# Reshaping an antibody Fv against the YcgL domain protein PP_4590

The surface that this antibody Fv covered on the YcgL domain-containing protein PP_4590 was a largely hydrophobic patch of strands, bordered by charged loops and a helical segment. All structures and changes in binding described here came from computation, not experiment.

Target: MKRICSIYKSPRKNEMYLYVLKADGLERVPEGLLPFFGTPVHAFDLVLTPERKLAREDITKVLENLESQGYHLQMPPLEDEYIEHLPEELLRRNDPV

Starting Fv: VH: EVQLVQSGAEVKKPGASVKVSCKASGYIITYYDMHWVRQAPGQGLEWIGYIERGNRKPTYRRKFQGRVTMTADTSTSTVYMELSSLRSEDTAVYYCARDDFVPPLIYYWGQGTLVTVSS VL: DVQVTQSPSSLSASVGDRVTITCRSSQSLLDDSGINQLSWYLHKPGKAPQLLIYEGSFRLSGVPDRFSGSGSGTDFTLTISSLQPEDFATYYCQQTYSDVYTFGQGTKVEIK

The predicted pose of the binder on its target:
């Protein structure tokens, strides 16, 4: 399965990234996320396939989240500090079931 | 924000060694590969090698094998490149550079370090 | 190792000119996922290299649309549709297909 994905940087949280399907843009991103994330700054468009190796993320999980919810939130390396500030709803939706 | 700040310029004699540092901020260095690239005067960009995230395993271009050592110190968030048995043709600006979302898509660069090898 | 060769090594052009730079690989850079493992960089003296195009034809966000990448497999082209004063620089292709990443020899674009 081949998907064109747009990746956005957070201007507020260093090393936090938001993946969306390019065709959807930000339409499927929860409203509660954007105040926390800040105004998304576009970084890259990438073709994602199950065979692609991502620097920090599991490609299978990313593709699954894009299909099921239309976005994937990549957390910063210091997740304890950042997790404490995320809305509870977003934390549960981003976890694997 | 991600920043890569390199050590200052160096002047060395032939046969000596040089160790260039690259201090990273805004991320944890064990999560990304770090590449080293140089440019000699009047020459093009030359990829030297990289040190792999996680296991810190280096990979070097064959022409540098045996003269280059890349290491990382996670406690100081600093990556090093040491080049030994220096020759005049090693005079160059040396850059550290980090990959991004899809290795080796190199997006973040240090400011460069001039190394001059002169008799 | 996979080698990439640029052409020309230098060129002179005027503002507004269309500029074409080619990069030829010793082997195909098209991977099993159908992705061309080739990037284009801009480099100005005293500054770090700057990524322009990745995966053959994808333009990095913030790069002007006058820059375009095309080609596949062994033959790739960087085109600047209307050269601007800030575009006078040296351009490099880089293959990322193998574990030993190589740059082309560079193409210096000079003002006429």

Binder residues carry H: (heavy) or L: (light), and target residues have no prefix. Numbering runs sequentially along each chain rather than by an antibody scheme. Each variant was built on, and compared with, the best design so far, called the incumbent.

## H:D100G + H:F101L

In CDR-H3, H:D100 lay against F44, while H:F101 touched I7, Y17 and F44. Computed binding was essentially unaltered, so the starting design stayed. Glycine left F44, but leucine kept the ring's partners, suggesting that an aliphatic side chain could serve this patch.

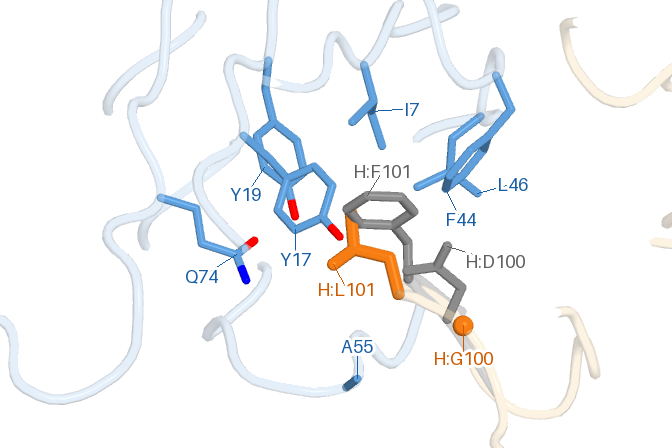
H:D100G + H:F101L near I7, Y17 and F44, with old side chains gray, new ones orange and target residues blue. Throughout, dashed lines are the polar contacts of just the one model drawn; the discussion ignores those that don't recur across predictions.

## H:Y31F

H:Y31 in CDR-H1 rested on R56 and P77. The swap made no clear difference to predicted complex formation and was dropped. Phenylalanine kept both contacts, so the hydroxyl seemed dispensable.

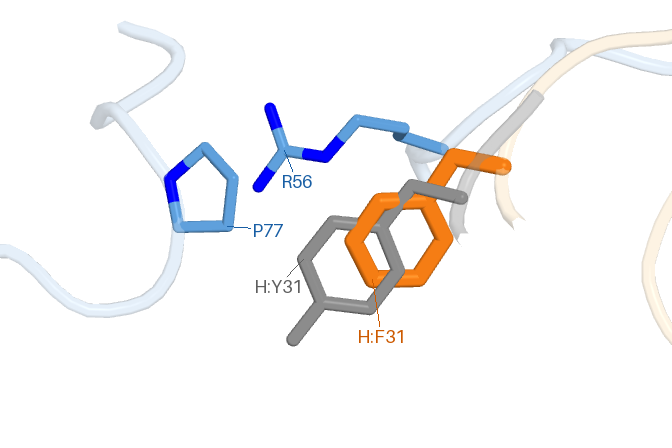
H:Y31F beside R56 and P77.

## H:Y32F + H:Y107L + L:S33A

H:Y32 in CDR-H1 hydrogen-bonded to E15, H:Y107 in CDR-H3 touched F44, and L:S33 in CDR-L1 hydrogen-bonded to T49. The modelled verdict was an improved binder, which became the incumbent. Phenylalanine lay against E15, leucine grazed F44, and alanine met E51. The lost hydrogen bonds may have scarcely repaid the cost of shedding water, though no swap could be credited individually.

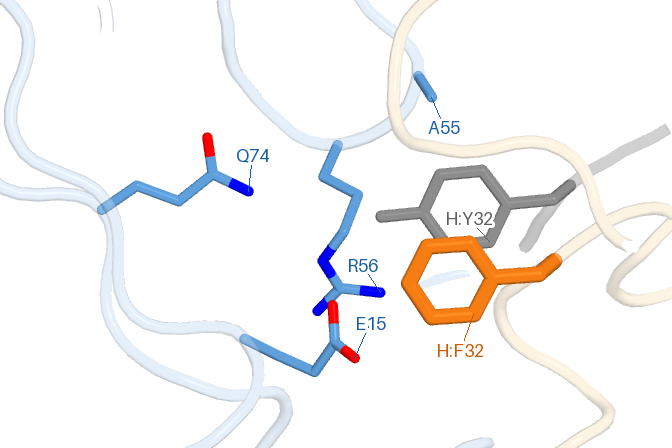
H:Y32F near E15, A55 and R56.

## H:Y31D + H:D100F

H:Y31 touched R56 and P77, while H:D100 touched F44 and hydrogen-bonded to Y17, close to the like charge of E15. The swaps reduced predicted affinity and were discarded. Aspartate formed a salt bridge with R56 but left P77, and phenylalanine met Y17 and F44 without the hydrogen bond. Those losses perhaps outweighed the better charge pairing.

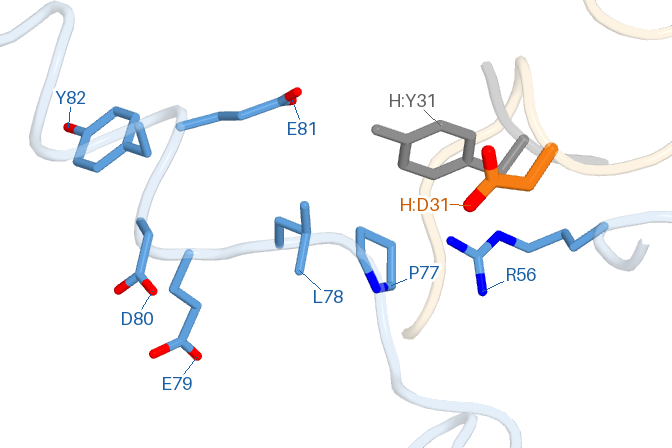
H:Y31D near R56 and P77.

## H:G54K + H:P103I

H:G54 in CDR-H2 had no lasting contact, and H:P103 in CDR-H3 only brushed A55. In sum, the prediction was an improvement, and both swaps were carried forward. Lysine found no steady partner, whereas isoleucine reached F44 and L46. Added hydrophobic burial was a plausible cause, although neither swap was tried alone.

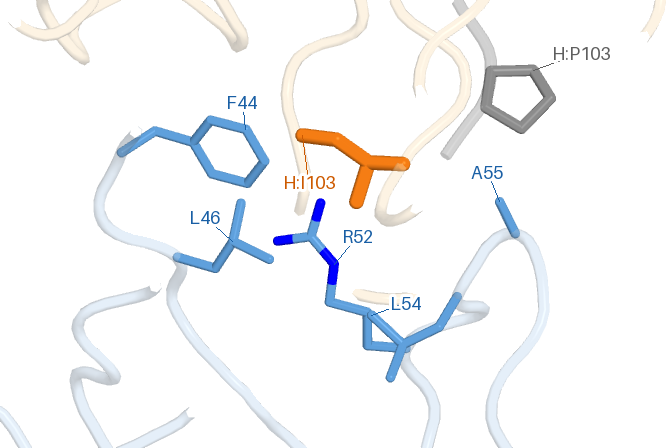
H:P103I near F44, L46 and A55, with the old binder overlaid on the new pose.

## H:I28T + H:Y31F

In CDR-H1, H:I28 touched L78, while H:Y31 touched P77 and bonded to R56 through its backbone. Binding was computed to be about the same, and the incumbent stayed. Threonine let go of L78, but phenylalanine spanned P77, L78 and E81, possibly compensating.

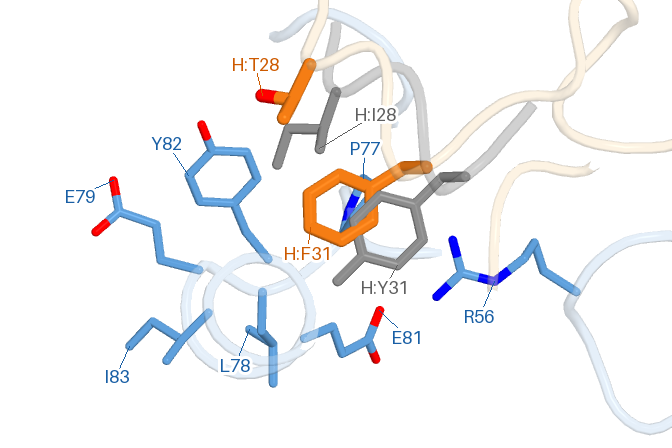
H:I28T + H:Y31F near P77, L78 and E81.

## H:D100R + L:S61H

H:D100 engaged Y17 and F44, and L:S61 in CDR-L2 hydrogen-bonded to H42 and A43. The predicted consequence for complex formation was a large loss, so neither swap was kept. Arginine abandoned both partners, and histidine lost one bond to H42. Both sites may have been ill suited to longer side chains.

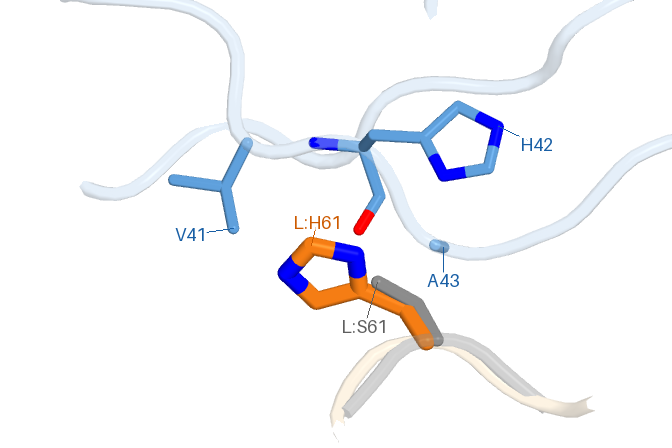
L:S61H beside H42 and A43.

## H:R98H + L:Y54W + L:E55Q

H:R98 in CDR-H3 and L:E55 in CDR-L2 formed salt bridges with E15 and R52, respectively. Framework residue L:Y54 touched F44 and bonded to the D45 backbone. The computed verdict was a severely impaired binder, which was rejected. No reliable pose emerged, so contacts could not explain it. Removing two charge pairs and a bonding hydroxyl was plausibly too much.

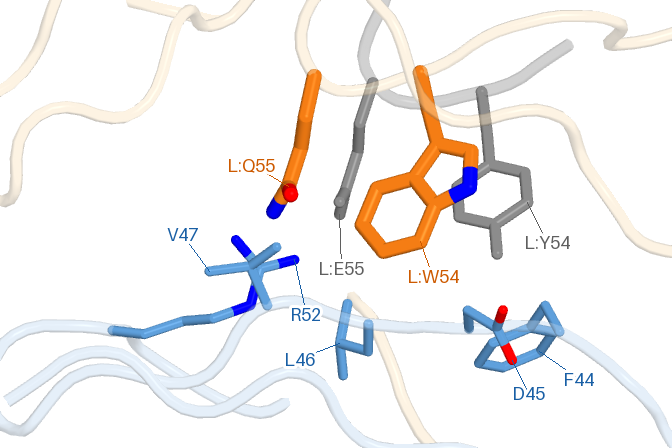
L:Y54W + L:E55Q with F44, D45 and R52.

## H:D100W + L:F58H + L:S61F

H:D100 engaged Y17 and F44; in CDR-L2, L:F58 covered D45 and V47, and L:S61 bonded to H42 and A43. The trio lowered expected affinity and was set aside. Tryptophan kept both partners and added I7, but histidine merely skimmed V47 and phenylalanine lost serine's hydrogen bonds. The light-chain losses may have dominated.

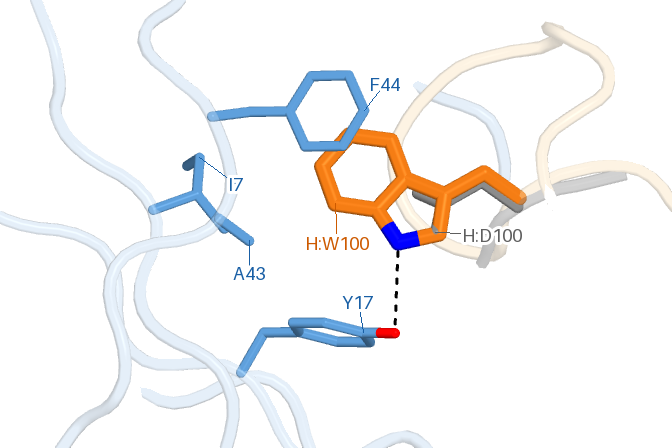
H:D100W near I7, Y17 and F44.

## H:D100P + H:V102I

H:D100 still engaged Y17 and F44. By now H:V102 occupied the I7, Y17 and F44 patch first held by H:F101. The modelled result was an improvement, giving a new incumbent. Proline bonded to Y17 through its backbone, and isoleucine kept valine's partners. A stiffer loop, less negative charge near E15 or fuller packing could each have contributed.

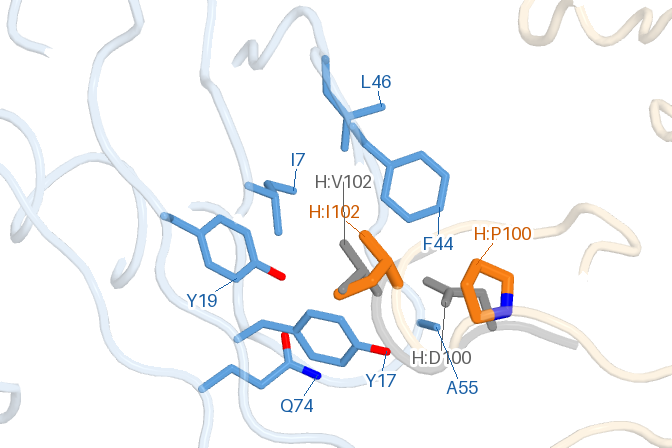
H:D100P + H:V102I near I7, Y17, Y19 and F44.

## H:P100S + H:F101K

H:P100 contacted Y17 and F44, while H:F101 now touched E15, R56 and P77, with a backbone bond to Q74. Computed binding was weaker, and the incumbent held. The pose shifted, the Y17 and Q74 bonds disappeared, and lysine sat near R56, which probably repelled it.

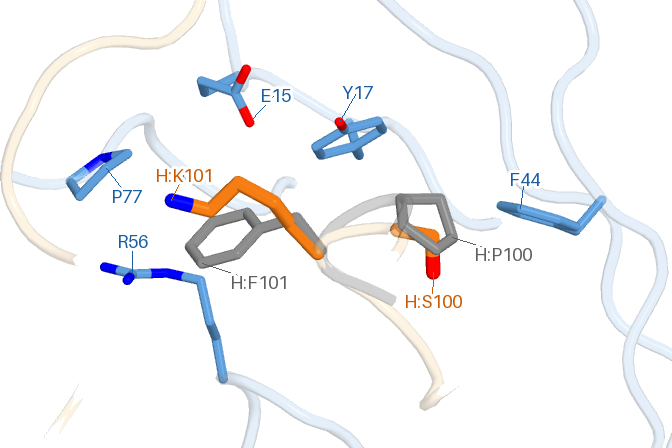
H:P100S + H:F101K near E15, Y17 and R56, with the old binder overlaid on the new pose.

## H:F32Q + L:F58K

H:F32 leaned on E15, and L:F58 on D45 and V47. Predicted complex formation suffered a large loss, and the pair was dropped. Glutamine hydrogen-bonded to E15, but lysine lost V47 and the binder moved. Flexible polar side chains apparently could not replace the packing of the two rings.

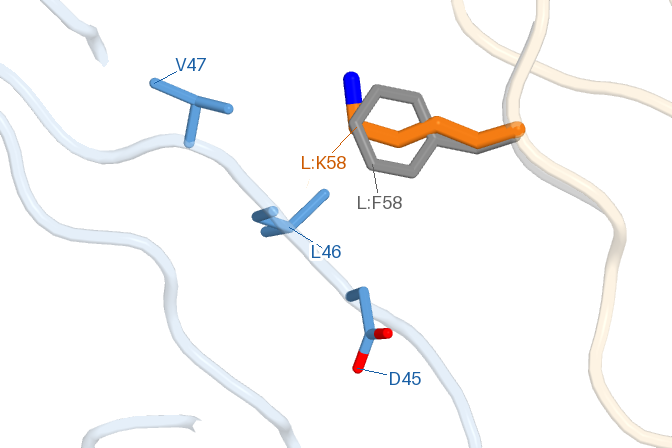
L:F58K near D45 and V47, with the old binder overlaid on the new pose.

## H:F101I + H:I102L

H:F101 contacted E15, R56, Q74 and P77, and H:I102 covered I7, Y17 and F44. The predicted verdict was an impaired binder, leaving the incumbent in place. Leucine preserved the contacts at H:102, but isoleucine at H:101 retained only E15, making it the likelier cause.

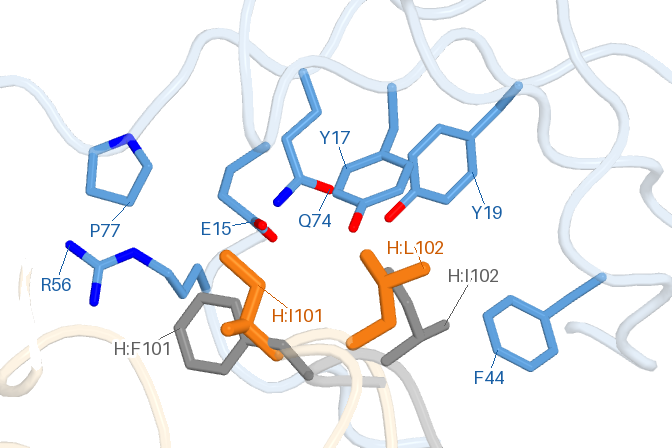
H:F101I + H:I102L near E15, Y17, F44 and R56.

## H:P100L + H:F101V

The backbones of H:P100 and H:F101 bonded to Y17 and Q74, respectively. These swaps reduced modelled affinity and were not kept. Leucine touched F44, and valine touched Y17 and R56, but both bonds vanished. Hydrophobicity alone seemed insufficient without suitable backbone geometry.

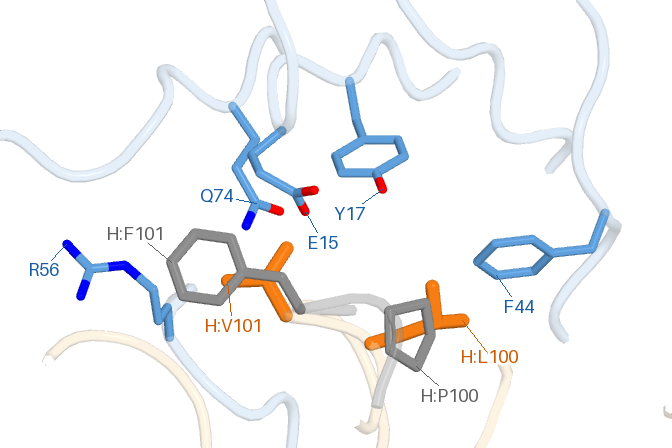
H:P100L + H:F101V near Y17, F44 and Q74, with the old binder overlaid on the new pose.

## H:F101P

H:F101 lay against E15, R56 and P77. The computed outcome was an improvement, and this variant became the incumbent. In a shifted pose, proline touched E15, Y17 and R56 and kept the Q74 bond. H:F32 reached P77, although H:P100 lost its bond to Y17. Consecutive prolines may have held the loop in a shape suited to binding.

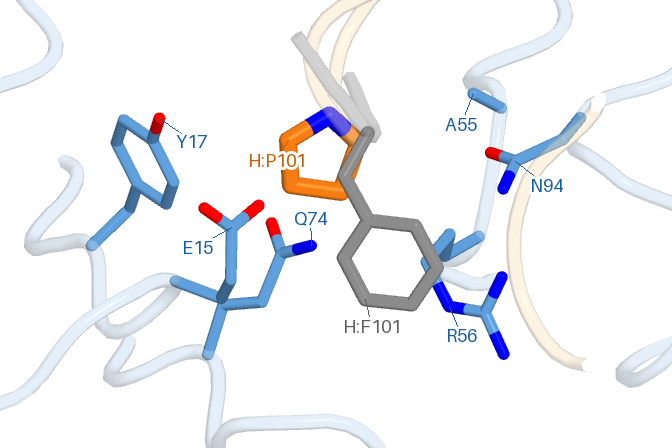
H:F101P near E15, Y17, R56 and Q74, with the old binder overlaid on the new pose.

## H:I28T + H:Y31F, revisited

H:I28 now lacked a steady partner, while H:Y31 contacted R56, P77 and E81. Computed binding was practically unchanged, so the incumbent remained. Threonine also stayed free, and phenylalanine traded E81 for L78, apparently an even exchange.

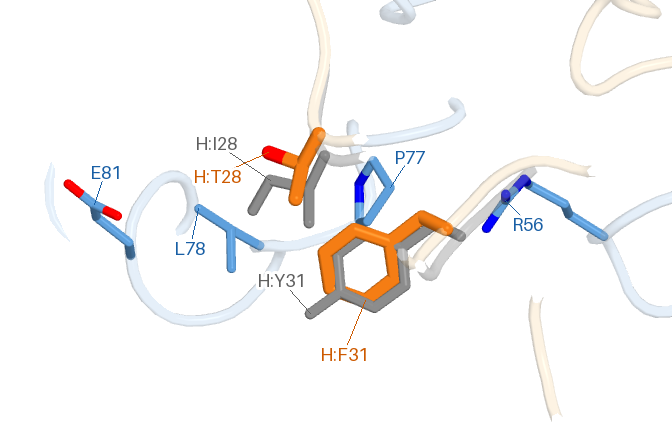
H:I28T + H:Y31F near R56, P77 and L78.

## H:Y31F + H:L105I

H:Y31 contacted R56, P77 and E81, and H:L105 in CDR-H3 touched F44. The predicted effect on complex formation was a loss, and the pair was discarded. Phenylalanine kept only P77, while isoleucine still met F44. Since H:Y31F had been tolerated before, suspicion fell on isoleucine, whose branching near the backbone may have strained the loop.

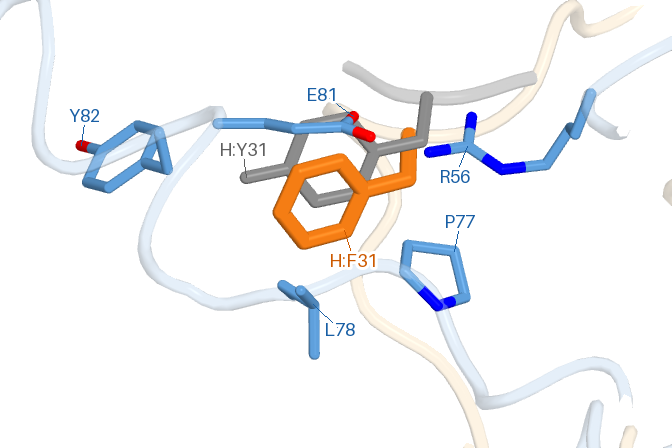
H:Y31F near R56, P77 and E81.

## H:Y31F + H:K54G + H:L105I

H:Y31 and H:L105 began with those same contacts, and H:K54 had no stable partner. The modelled verdict was an impaired binder, and the incumbent stood. Phenylalanine contacted R56, P77 and L78, glycine stayed free, and isoleucine touched F44. The contacts explained little, but a similar setback with either residue at H:54 again pointed toward H:L105I.

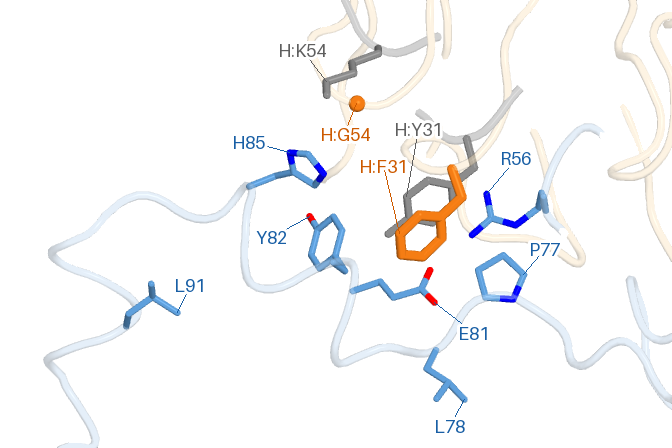
H:Y31F + H:K54G with R56, P77 and L78.

## The resulting design and what the target wants

The best design overall carried H:Y32F + H:G54K + H:D100P + H:F101P + H:V102I + H:P103I + H:Y107L + L:S33A. It was predicted to bind far better than the starting Fv, with a confidently modelled interface.

Final Fv: VH: EVQLVQSGAEVKKPGASVKVSCKASGYIITYFDMHWVRQAPGQGLEWIGYIERKNRKPTYRRKFQGRVTMTADTSTSTVYMELSSLRSEDTAVYYCARDPPIIPLILYWGQGTLVTVSS VL: DVQVTQSPSSLSASVGDRVTITCRSSQSLLDDAGINQLSWYLHKPGKAPQLLIYEGSFRLSGVPDRFSGSGSGTDFTLTISSLQPEDFATYYCQQTYSDVYTFGQGTKVEIK

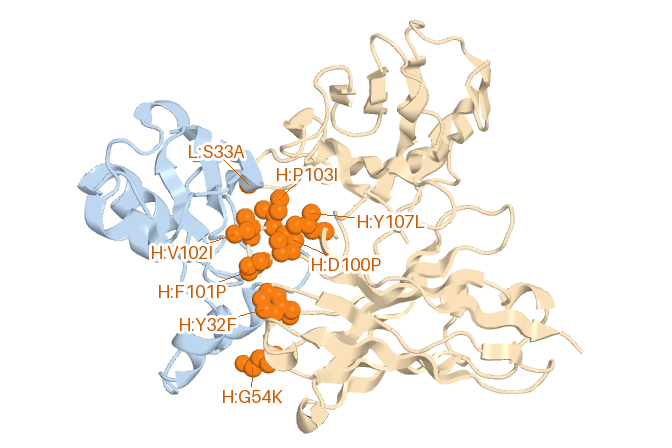
The whole final complex, with the target pale blue, the binder pale orange and side chains changed from the start as orange spheres.

The predictions favored hydrophobic cover for the strands around F44. H:I102 lay on I7, Y17, Y19 and F44 and paired its backbone with that of A55, supported by H:I103, H:L105, L:Y54 and L:L60. Just before it, they favored prolines at H:100 and H:101, though only H:F101P was isolated as a gain.

Around this core, the favored design had aromatic rings at H:32 and L:58, a small serine at L:61, and salt bridges from H:R98 to E15 and from L:E55 to R52. Evidence for these came from combined swaps. H:31 accepted tyrosine or phenylalanine, and H:28 tolerated threonine.

The predictions disfavored variants with bulky side chains at H:100 or L:61, lysine or β-branched residues at H:101, aspartate at H:31, isoleucine at H:105, polar replacements for the two rings, or both salt bridges removed. Overall, they favored close nonpolar fit and a constrained CDR-H3 over added polar contacts.